# Mutating a minibinder against a YaiI/YqxD family protein

The target is a YaiI/YqxD family protein from Amphibacillus.

Target sequence: MLIYVDGDACPVVNEVIETAAQFSLKVVIVKSYAHYSITAYPEHVKEVYLDRSREAVDYRILSLMDKGDIVVTQDYGLAALVLQKSGHAISPRGFQYNQDNIERLLASRHQSAQIRRQGGRTKGPKPFSNTDKTQLIMQFTKLIQSL

Starting binder sequence: QRRFRSRSELRRQLRRLAEIMFQVLREPSFDEEVRRLVRRIIAAYEAGDLDRLQRYLEEFERALKRWAARRQ

Computed backbone of the complex, before any changes:
């Protein structure tokens, strides 16, 4: 079982890395060369770099993952595809995606896009807080333990 | 900002970067500044010149980010 993270977009990469270490699980961070850093991650972390002008991070995550793997993402489309491939998907705020909730989340996205096309406004996402990070750690731990 | 303290830390960093450096030398999409820095990193490592190696690794990070920003 491997843990996949979008290294360009995920706001809780460190929390995922630290929690995965407690269970001796490897983390694969997929990111663009724009986020290359001289600072190395811990040894249980593998980095996969790509040229974003040629390839999307979501596509690479899907091509690398196997069934039973975990993907941390706030993208409902990626989460849906992960579930379709028999993987597990959890948001950075600690919300686990499943077949029941994914349809409602996708429908809400269409509704927000339609409101914006008509000139209306939708609420943007809340900033990440320490409470959000704690919730992720707790729910990610619970997910790992259930598998 | 961060300096390597030992040859073992440096060896680990270069093992981490080996795939990236290999791709840079092979792929035509990378610019010449990035390629030149990879060659300089390899030469500094072979010479045991830790100060140059540290400097070139920092320059490589900046050059790679500039190259990547132009492609978005």
């Amino acid at each position: 079982m491997l843990i996949y993270v979008d290294g360009d977009a995920c706001p809780v990469v460190n929390e995922v890395i630290e929690t995965a270490a407690q269970f001796s699980l490897k983390v694969v961070i997929v990111k663009s060369y724009a986020h290359y850093s001289i600072t190395a991650y811990p040894e249980h972390v593998k980095e996969v770099y790509l040229d974003r002008s040629r390839e999307a991070v979501d596509y690479r995550i899907l091509s690398l993952m196997d069934k039973g793997d975990i993907v941390v993402t706030q993208d409902y489309g990626l989460a849906a595809l992960v579930l379709q491939k028999s993987g597990h998907a959890i948001s950075p705020r600690g919300f686990q995606y499943n077949q029941d909730n994914i349809e409602r989340l996708l429908a809400s996205r269409h509704q927000s896009a339609q409101i914006r096309r008509q000139g209306g406004r939708t609420k943007g996402p809340k900033p990440f807080s320490n409470t959000d990070k704690t919730q992720l750690i707790m729910q990610f731990t619970k997910l790992i333990q259930s598998l | 900002q961060r300096r390597f303290r030992s040859r073992s830390e440096l060896r680990r960093q270069l093992r981490r970067l080996a795939e990236i450096m290999f791709q840079v030398l092979r792929e035509p999409s990378f610019d010449e500044e990035v390629r030149r820095l990879v060659r300089r990193i390899i030469a500094a490592y072979e010479a045991g010149d830790l100060d140059r190696l540290q400097r070139y690794l920092e320059e490589f990070e900046r050059a790679l980010k500039r190259w990547a920003a132009r492609r978005q």

Every structure and binding effect here is computed, based on a model's assessment of the interface, and none is measured.

## The tyrosine patch and its flanks

The first candidate puts proline at binder L64, which sits in helix 3 against target Y33 and Y36. Is this binder improved by L64P?

Prediction: It appears not; modelled binding worsens sharply. The binder has no reliable placement on the target. Proline cannot donate a backbone hydrogen bond, so it probably disrupts the helix facing both tyrosines.

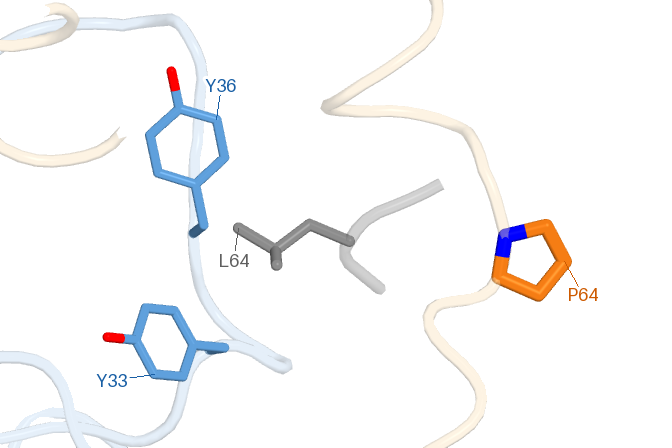
L64P laid onto the earlier pose, with the old side chain gray, the new one orange and target Y33 and Y36 blue. In every panel, a dashed line is a polar contact in that particular model; only those that persist from model to model count as bonds in the text.

Binder F4, in the opening loop, rests on target I38. Is F4L an upgrade over the running best for binding?

Prediction: No, it's a downgrade, and the pose becomes uncertain. Leucine is still hydrophobic, but it may not cover I38 the way a broad aromatic ring does.

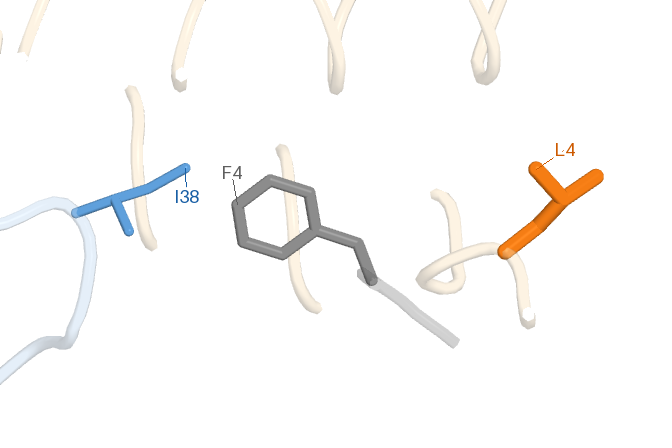
F4L laid onto the earlier pose, beside target I38.

In the binder's tail, R71 lies against target D51, forms a salt bridge with it and hydrogen-bonds to target S53. Does the binder bind the target better with R71T?

Prediction: No, about the same. Threonine only grazes S53, but binder S29 and Q72 gain hydrogen bonds to D51, which may offset the loss. The starting design remains the running best.

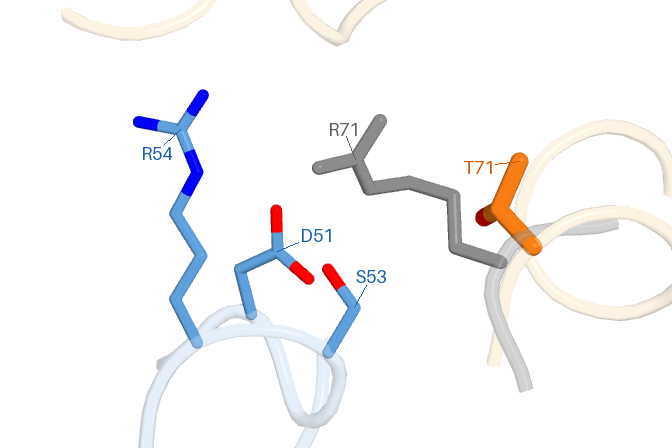
R71T with target D51, S53 and R54.

Binder L64, the leucine against target Y33 and Y36, now becomes valine. Is this binder improved by L64V?

Prediction: It appears so, and L64V is kept. Valine retains only the Y33 contact. Elsewhere, binder Q23 gains hydrogen bonds to the backbone of target E47 and Y49, and binder R12 meets target E43, while some other helix 1 contacts fall away. The shorter side chain may let the binder settle differently.

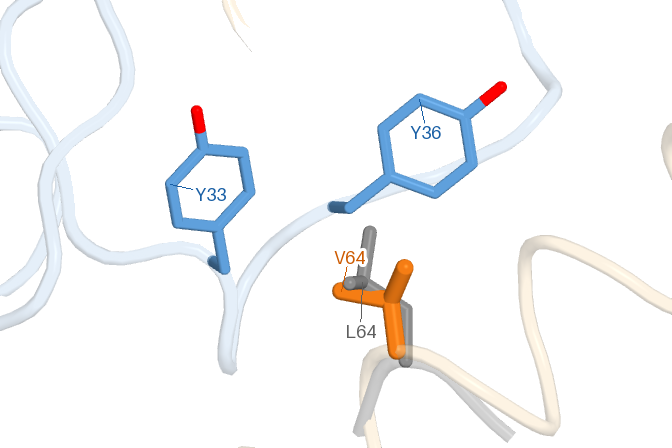
L64V with target Y33 and Y36.

## Helix 1, helix 3 and the tail

Binder Q23, in helix 1, now bonds to the backbone of target E47 and Y49. Is Q23E an upgrade over the running best for binding?

Prediction: No, it's a downgrade. Glutamate loses those bonds and merely brushes target Y33, and the link from binder S29 to target D51 also goes. Glutamine can donate hydrogen bonds and charged glutamate cannot, which probably matters in this pose.

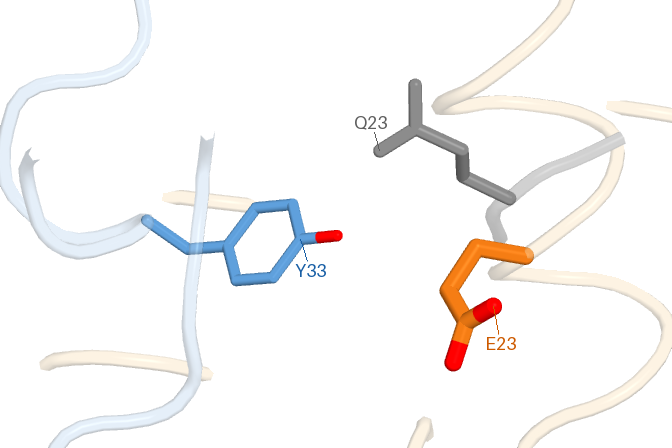
Q23E near target Y33, with the old binder laid onto the new pose.

Binder I20, in helix 1, contacts target Y36 and Y49. In helix 3, K65 skims target A34 and Y36, and A68 rests on A34. Does the binder bind the target better with I20V, K65R and A68G?

Prediction: Yes, better, and all three carry forward. R65 lies against A34 and Y36 and hydrogen-bonds to the Y36 backbone. V20 keeps only Y36, G68 makes little contact, and binder Q23 loses its bond to target E47. Arginine's reach and the smaller neighbors may allow a closer fit, though this candidate cannot separate their effects.

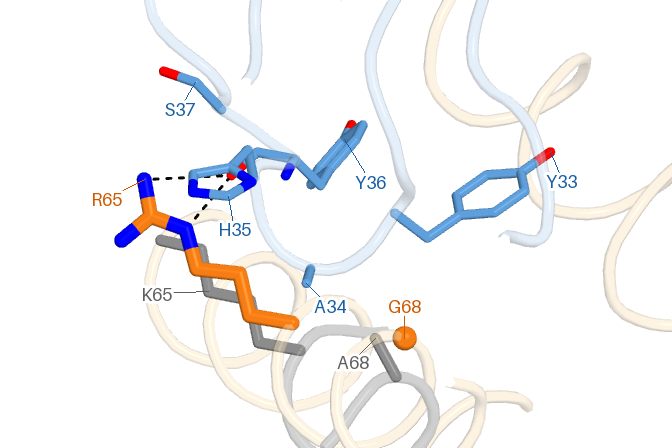
K65R and A68G beside the target stretch from Y33 to S37.

In the new running best, binder Q23 hydrogen-bonds to target Y33, binder V64 touches target Y33 and Y36, and binder R71 holds target D51 and S53. Is this binder improved by Q23Y, V64F and R71H?

Prediction: It appears not; expected binding is far worse, with no dependable pose. Two added aromatic rings may crowd Y33, and histidine is a short, mostly neutral substitute for arginine. No single mutation can be blamed.

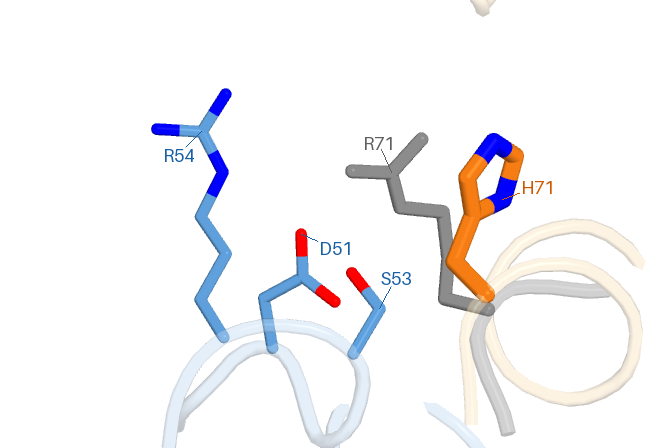
R71H laid onto the earlier pose, near target D51, S53 and R54.

The next candidate changes only binder R71, with its salt bridge to target D51 and hydrogen bonds to target S53. Is R71A an upgrade over the running best for binding?

Prediction: No, it's a downgrade. Alanine touches target R52 but gives up those polar links. Unlike with R71T, no new hydrogen bonds to D51 appear, which may explain why losing arginine costs more here.

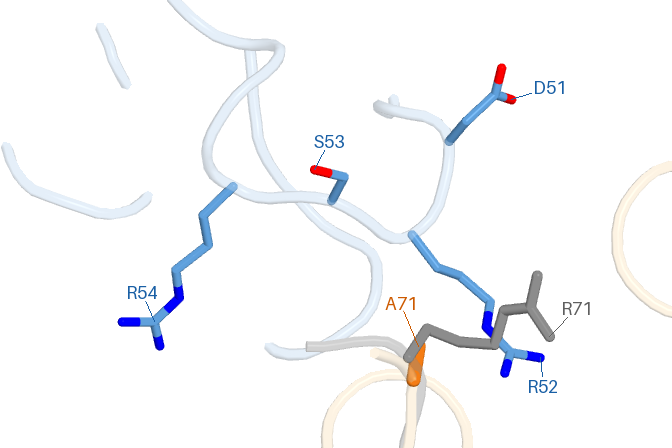
R71A with target D51, R52, S53 and R54.

Binder Q23, now bonded to target Y33, changes to glutamate again. Does the binder bind the target better with Q23E in this setting?

Prediction: Yes, better, and Q23E is kept. E23 hardly reaches Y33, but binder F30 returns to that ring, binder R71 settles against target S53, and binder E27 no longer sits near the like-charged target D51. That repulsion also eased with the earlier Q23E, so the likelier difference is that glutamine now has no bonds to the target backbone to lose.

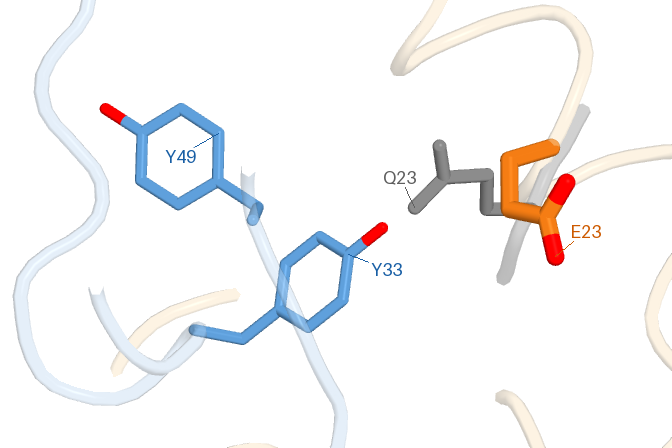
Q23E with target Y33 and Y49.

## Along the target loop from Y33 to A40

Binder R65 lies against target A34 and Y36 and bonds to the Y36 backbone. Is this binder improved by R65Y?

Prediction: It appears not; computed binding falls steeply, and no trustworthy pose emerges. A rigid ring probably cannot follow arginine's flexible path to that backbone.

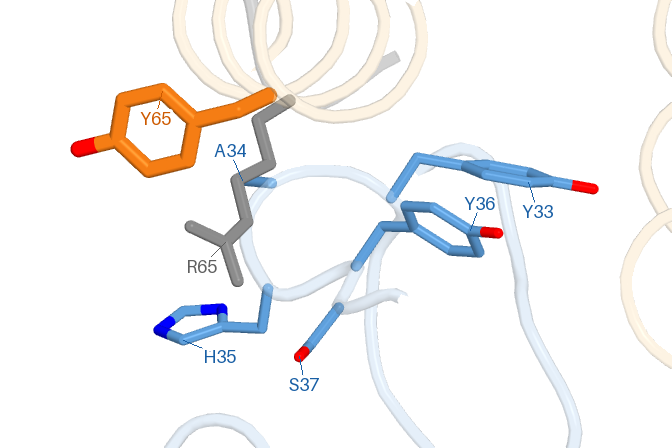
R65Y beside the target stretch from Y33 to S37.

In helix 1, binder Q13 and R16 touch target A40, and R16 also bonds to the backbone of target I38 and T39 and pairs with target E47. In helix 3, binder E61 lies along target Y36 to I38, bonding to the I38 backbone. Is the combination of Q13M, R16Y and E61W an upgrade over the running best for binding?

Prediction: No, it's a downgrade, and the binder moves to another surface. M13 meets target Q99, Y16 meets target E103 and L106, and W61 meets target L62, L81 and K85. Replacing these polar side chains together probably releases the original loop.

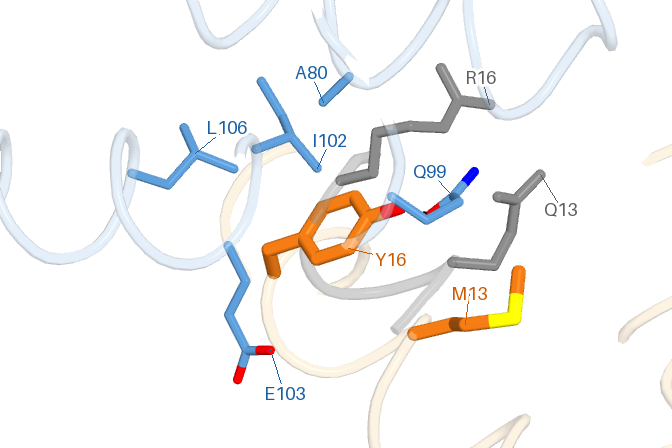
R16Y and Q13M near target Q99, E103 and L106, with the old binder laid onto the new pose.

Binder L57, in helix 3, just reaches target I38. Binder E61 lines target Y36 to I38, and binder R71 engages target D51 and S53. Does the binder bind the target better with L57I, E61K and R71M?

Prediction: No, far worse, and its position is unresolved. Reversing one charge and removing another may weaken two separate anchors, although each mutation's share is unknown.

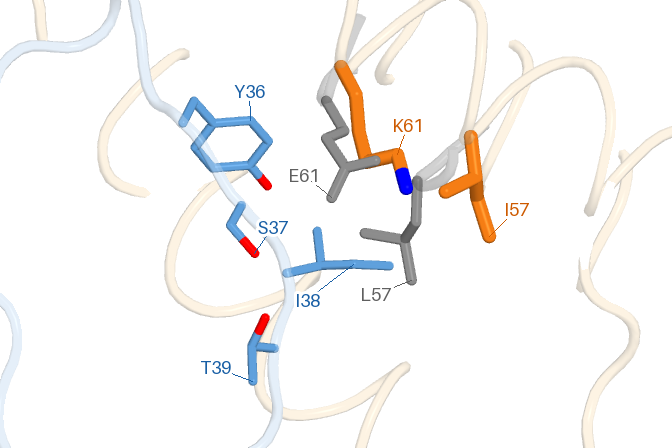
E61K and L57I with target Y36, S37, I38 and T39.

Binder R3, in the opening loop, has no lasting target contact, whereas binder R16 engages target I38, T39, A40 and E47. Is this binder improved by R3A and R16D?

Prediction: It appears not; modelled binding worsens greatly, leaving no convincing pose. Aspartate lacks arginine's reach and hydrogen bond donors and could repel E47. That makes R16D the likelier cause, though it is not tested alone.

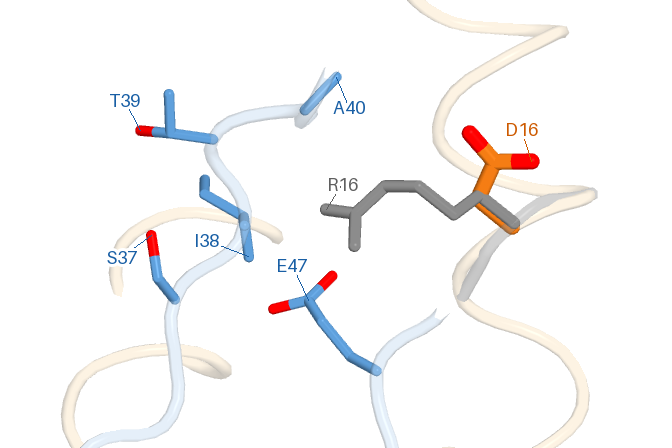
R16D laid onto the earlier pose, near target S37 to A40 and E47.

Binder V20 rests on target Y36, and this candidate restores the original isoleucine. Is V20I an upgrade over the running best for binding?

Prediction: No, it's a downgrade. Isoleucine keeps Y36 and adds target Y49, so the contacts do not explain the result. The reversal does isolate a preference for valine in this design.

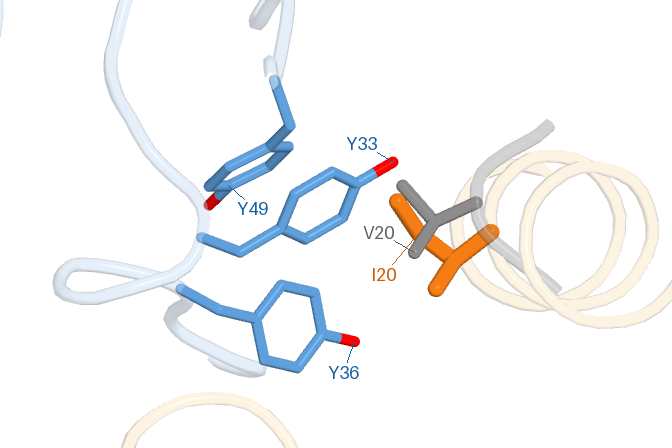
V20I with target Y33, Y36 and Y49.

## The rim and the surface around Y36 and I38

Binder L53, in helix 3, makes no consistent target contact, while the terminal Q72 leans on target R52. Does the binder bind the target better with L53A and Q72T?

Prediction: Yes, better, and both join the running best. A53 stays clear of the target and T72 only skims target S53. Binder R16 loses its salt bridge to target E47, and binder R71 loses some contact with S53. The contacts offer no clear reason for the gain.

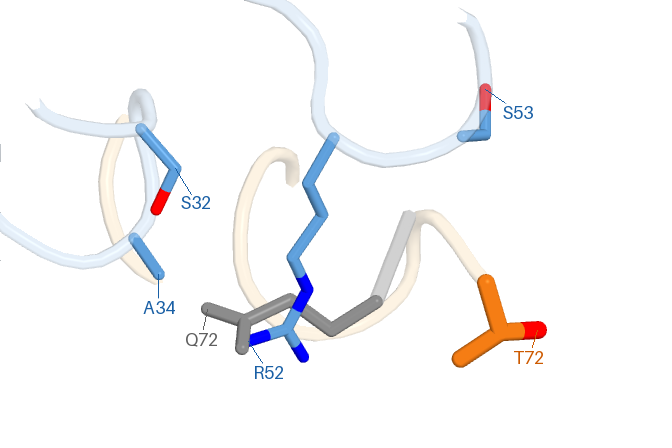
Q72T with target S32, A34, R52 and S53.

Binder L17, in helix 1, sits against target I38. Is this binder improved by L17Y?

Prediction: It appears not; expected binding is much worse, and the binder cannot be placed with confidence. Tyrosine may be too large or too polar for the space leucine fills.

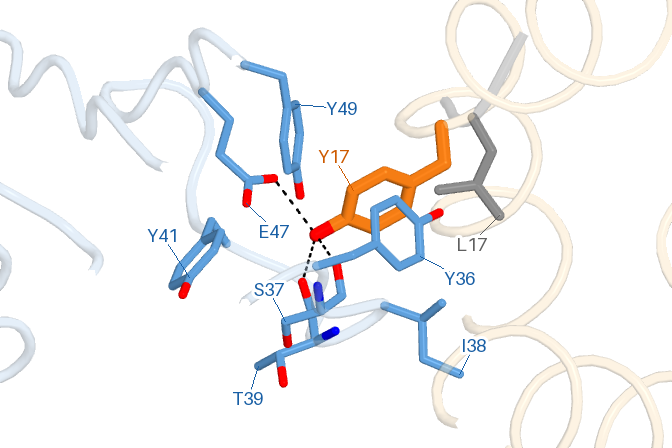
L17Y with target Y36 to T39, Y41, E47 and Y49.

Binder E58, in helix 3, has only a glancing contact with target I38. Is E58F an upgrade over the running best for binding?

Prediction: No, it's a sideways move, and E58 stays. Phenylalanine does settle onto I38, but the contact may be too peripheral to add much.

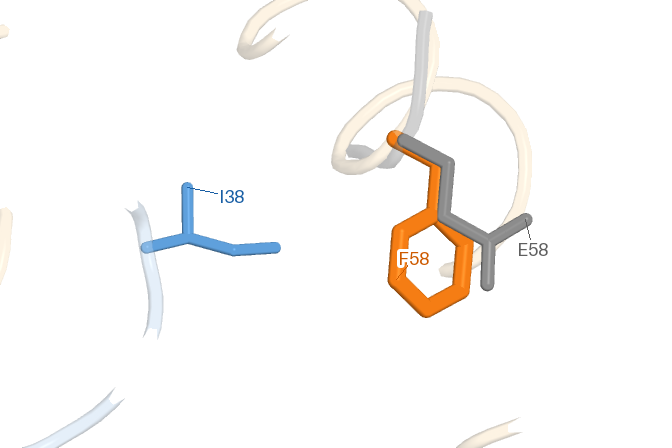
E58F beside target I38.

Binder R65 still touches target A34 and Y36 and bonds to the Y36 backbone. Does the binder bind the target better with R65F?

Prediction: No, far worse, with no reliable pose. Phenylalanine's side chain cannot make that hydrogen bond. Tyrosine fares similarly despite its hydroxyl, suggesting that ring shape or the lost positive charge also matters.

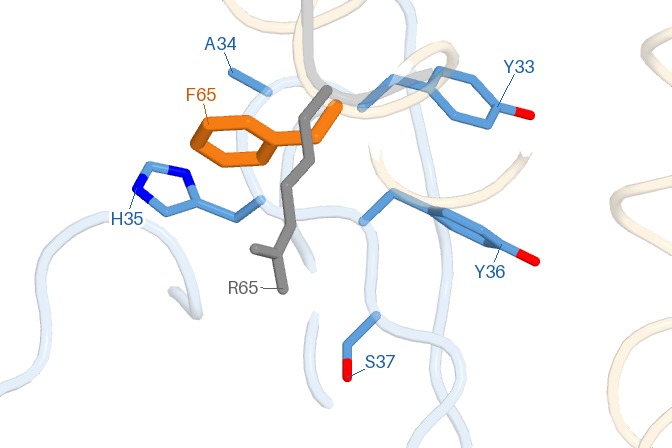
R65F laid onto the earlier pose, beside target Y33 to S37.

## What this target wants from a binder

The best design overall carries I20V, Q23E, L53A, L64V, K65R, A68G and Q72T. It is predicted to bind far better than the start, with a confidently modelled interface.

Final binder sequence: QRRFRSRSELRRQLRRLAEVMFEVLREPSFDEEVRRLVRRIIAAYEAGDLDRAQRYLEEFERAVRRWGARRT

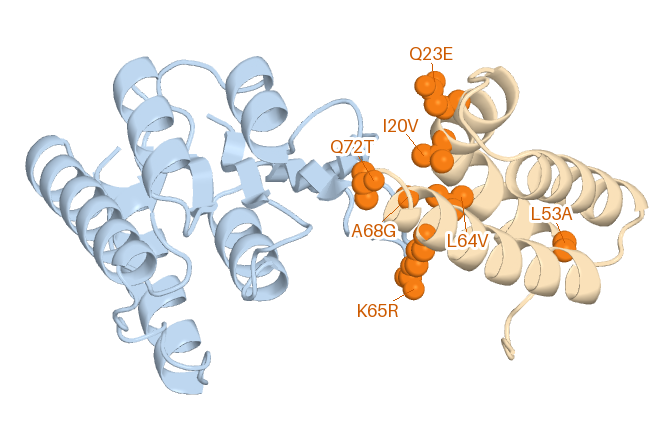
The final complex, with the target pale blue, the binder pale orange and side chains that differ from the start as orange spheres.

The predictions favor compact hydrophobic side chains against the target's exposed loop. Binder V20 and V64 meet target Y36, V64 also meets target Y33, and binder L17 covers target I38. The binder's original aromatics F30, F60 and W67 complete the packing around the tyrosines, and F4 is preferred over leucine in the starting design.

They also favor long polar side chains that reach the loop's backbone: binder R16 to target I38 and T39, binder E61 to I38, and binder R65 to Y36. At the neighboring loop, binder R71 pairs with target D51 and binder E27 with target R54. Binder position 23 depends on context, with glutamate favored only once glutamine no longer bonds to the target backbone.

On the binder, the predictions argue against proline at 64, tyrosine at 17, isoleucine at 20 and aromatic rings at 65. Replacing R16 or E61 also looks risky, though that evidence comes only from combined mutations. Extra hydrophobic contact alone is not enough: both V20I and E58F add some, and neither improves predicted binding.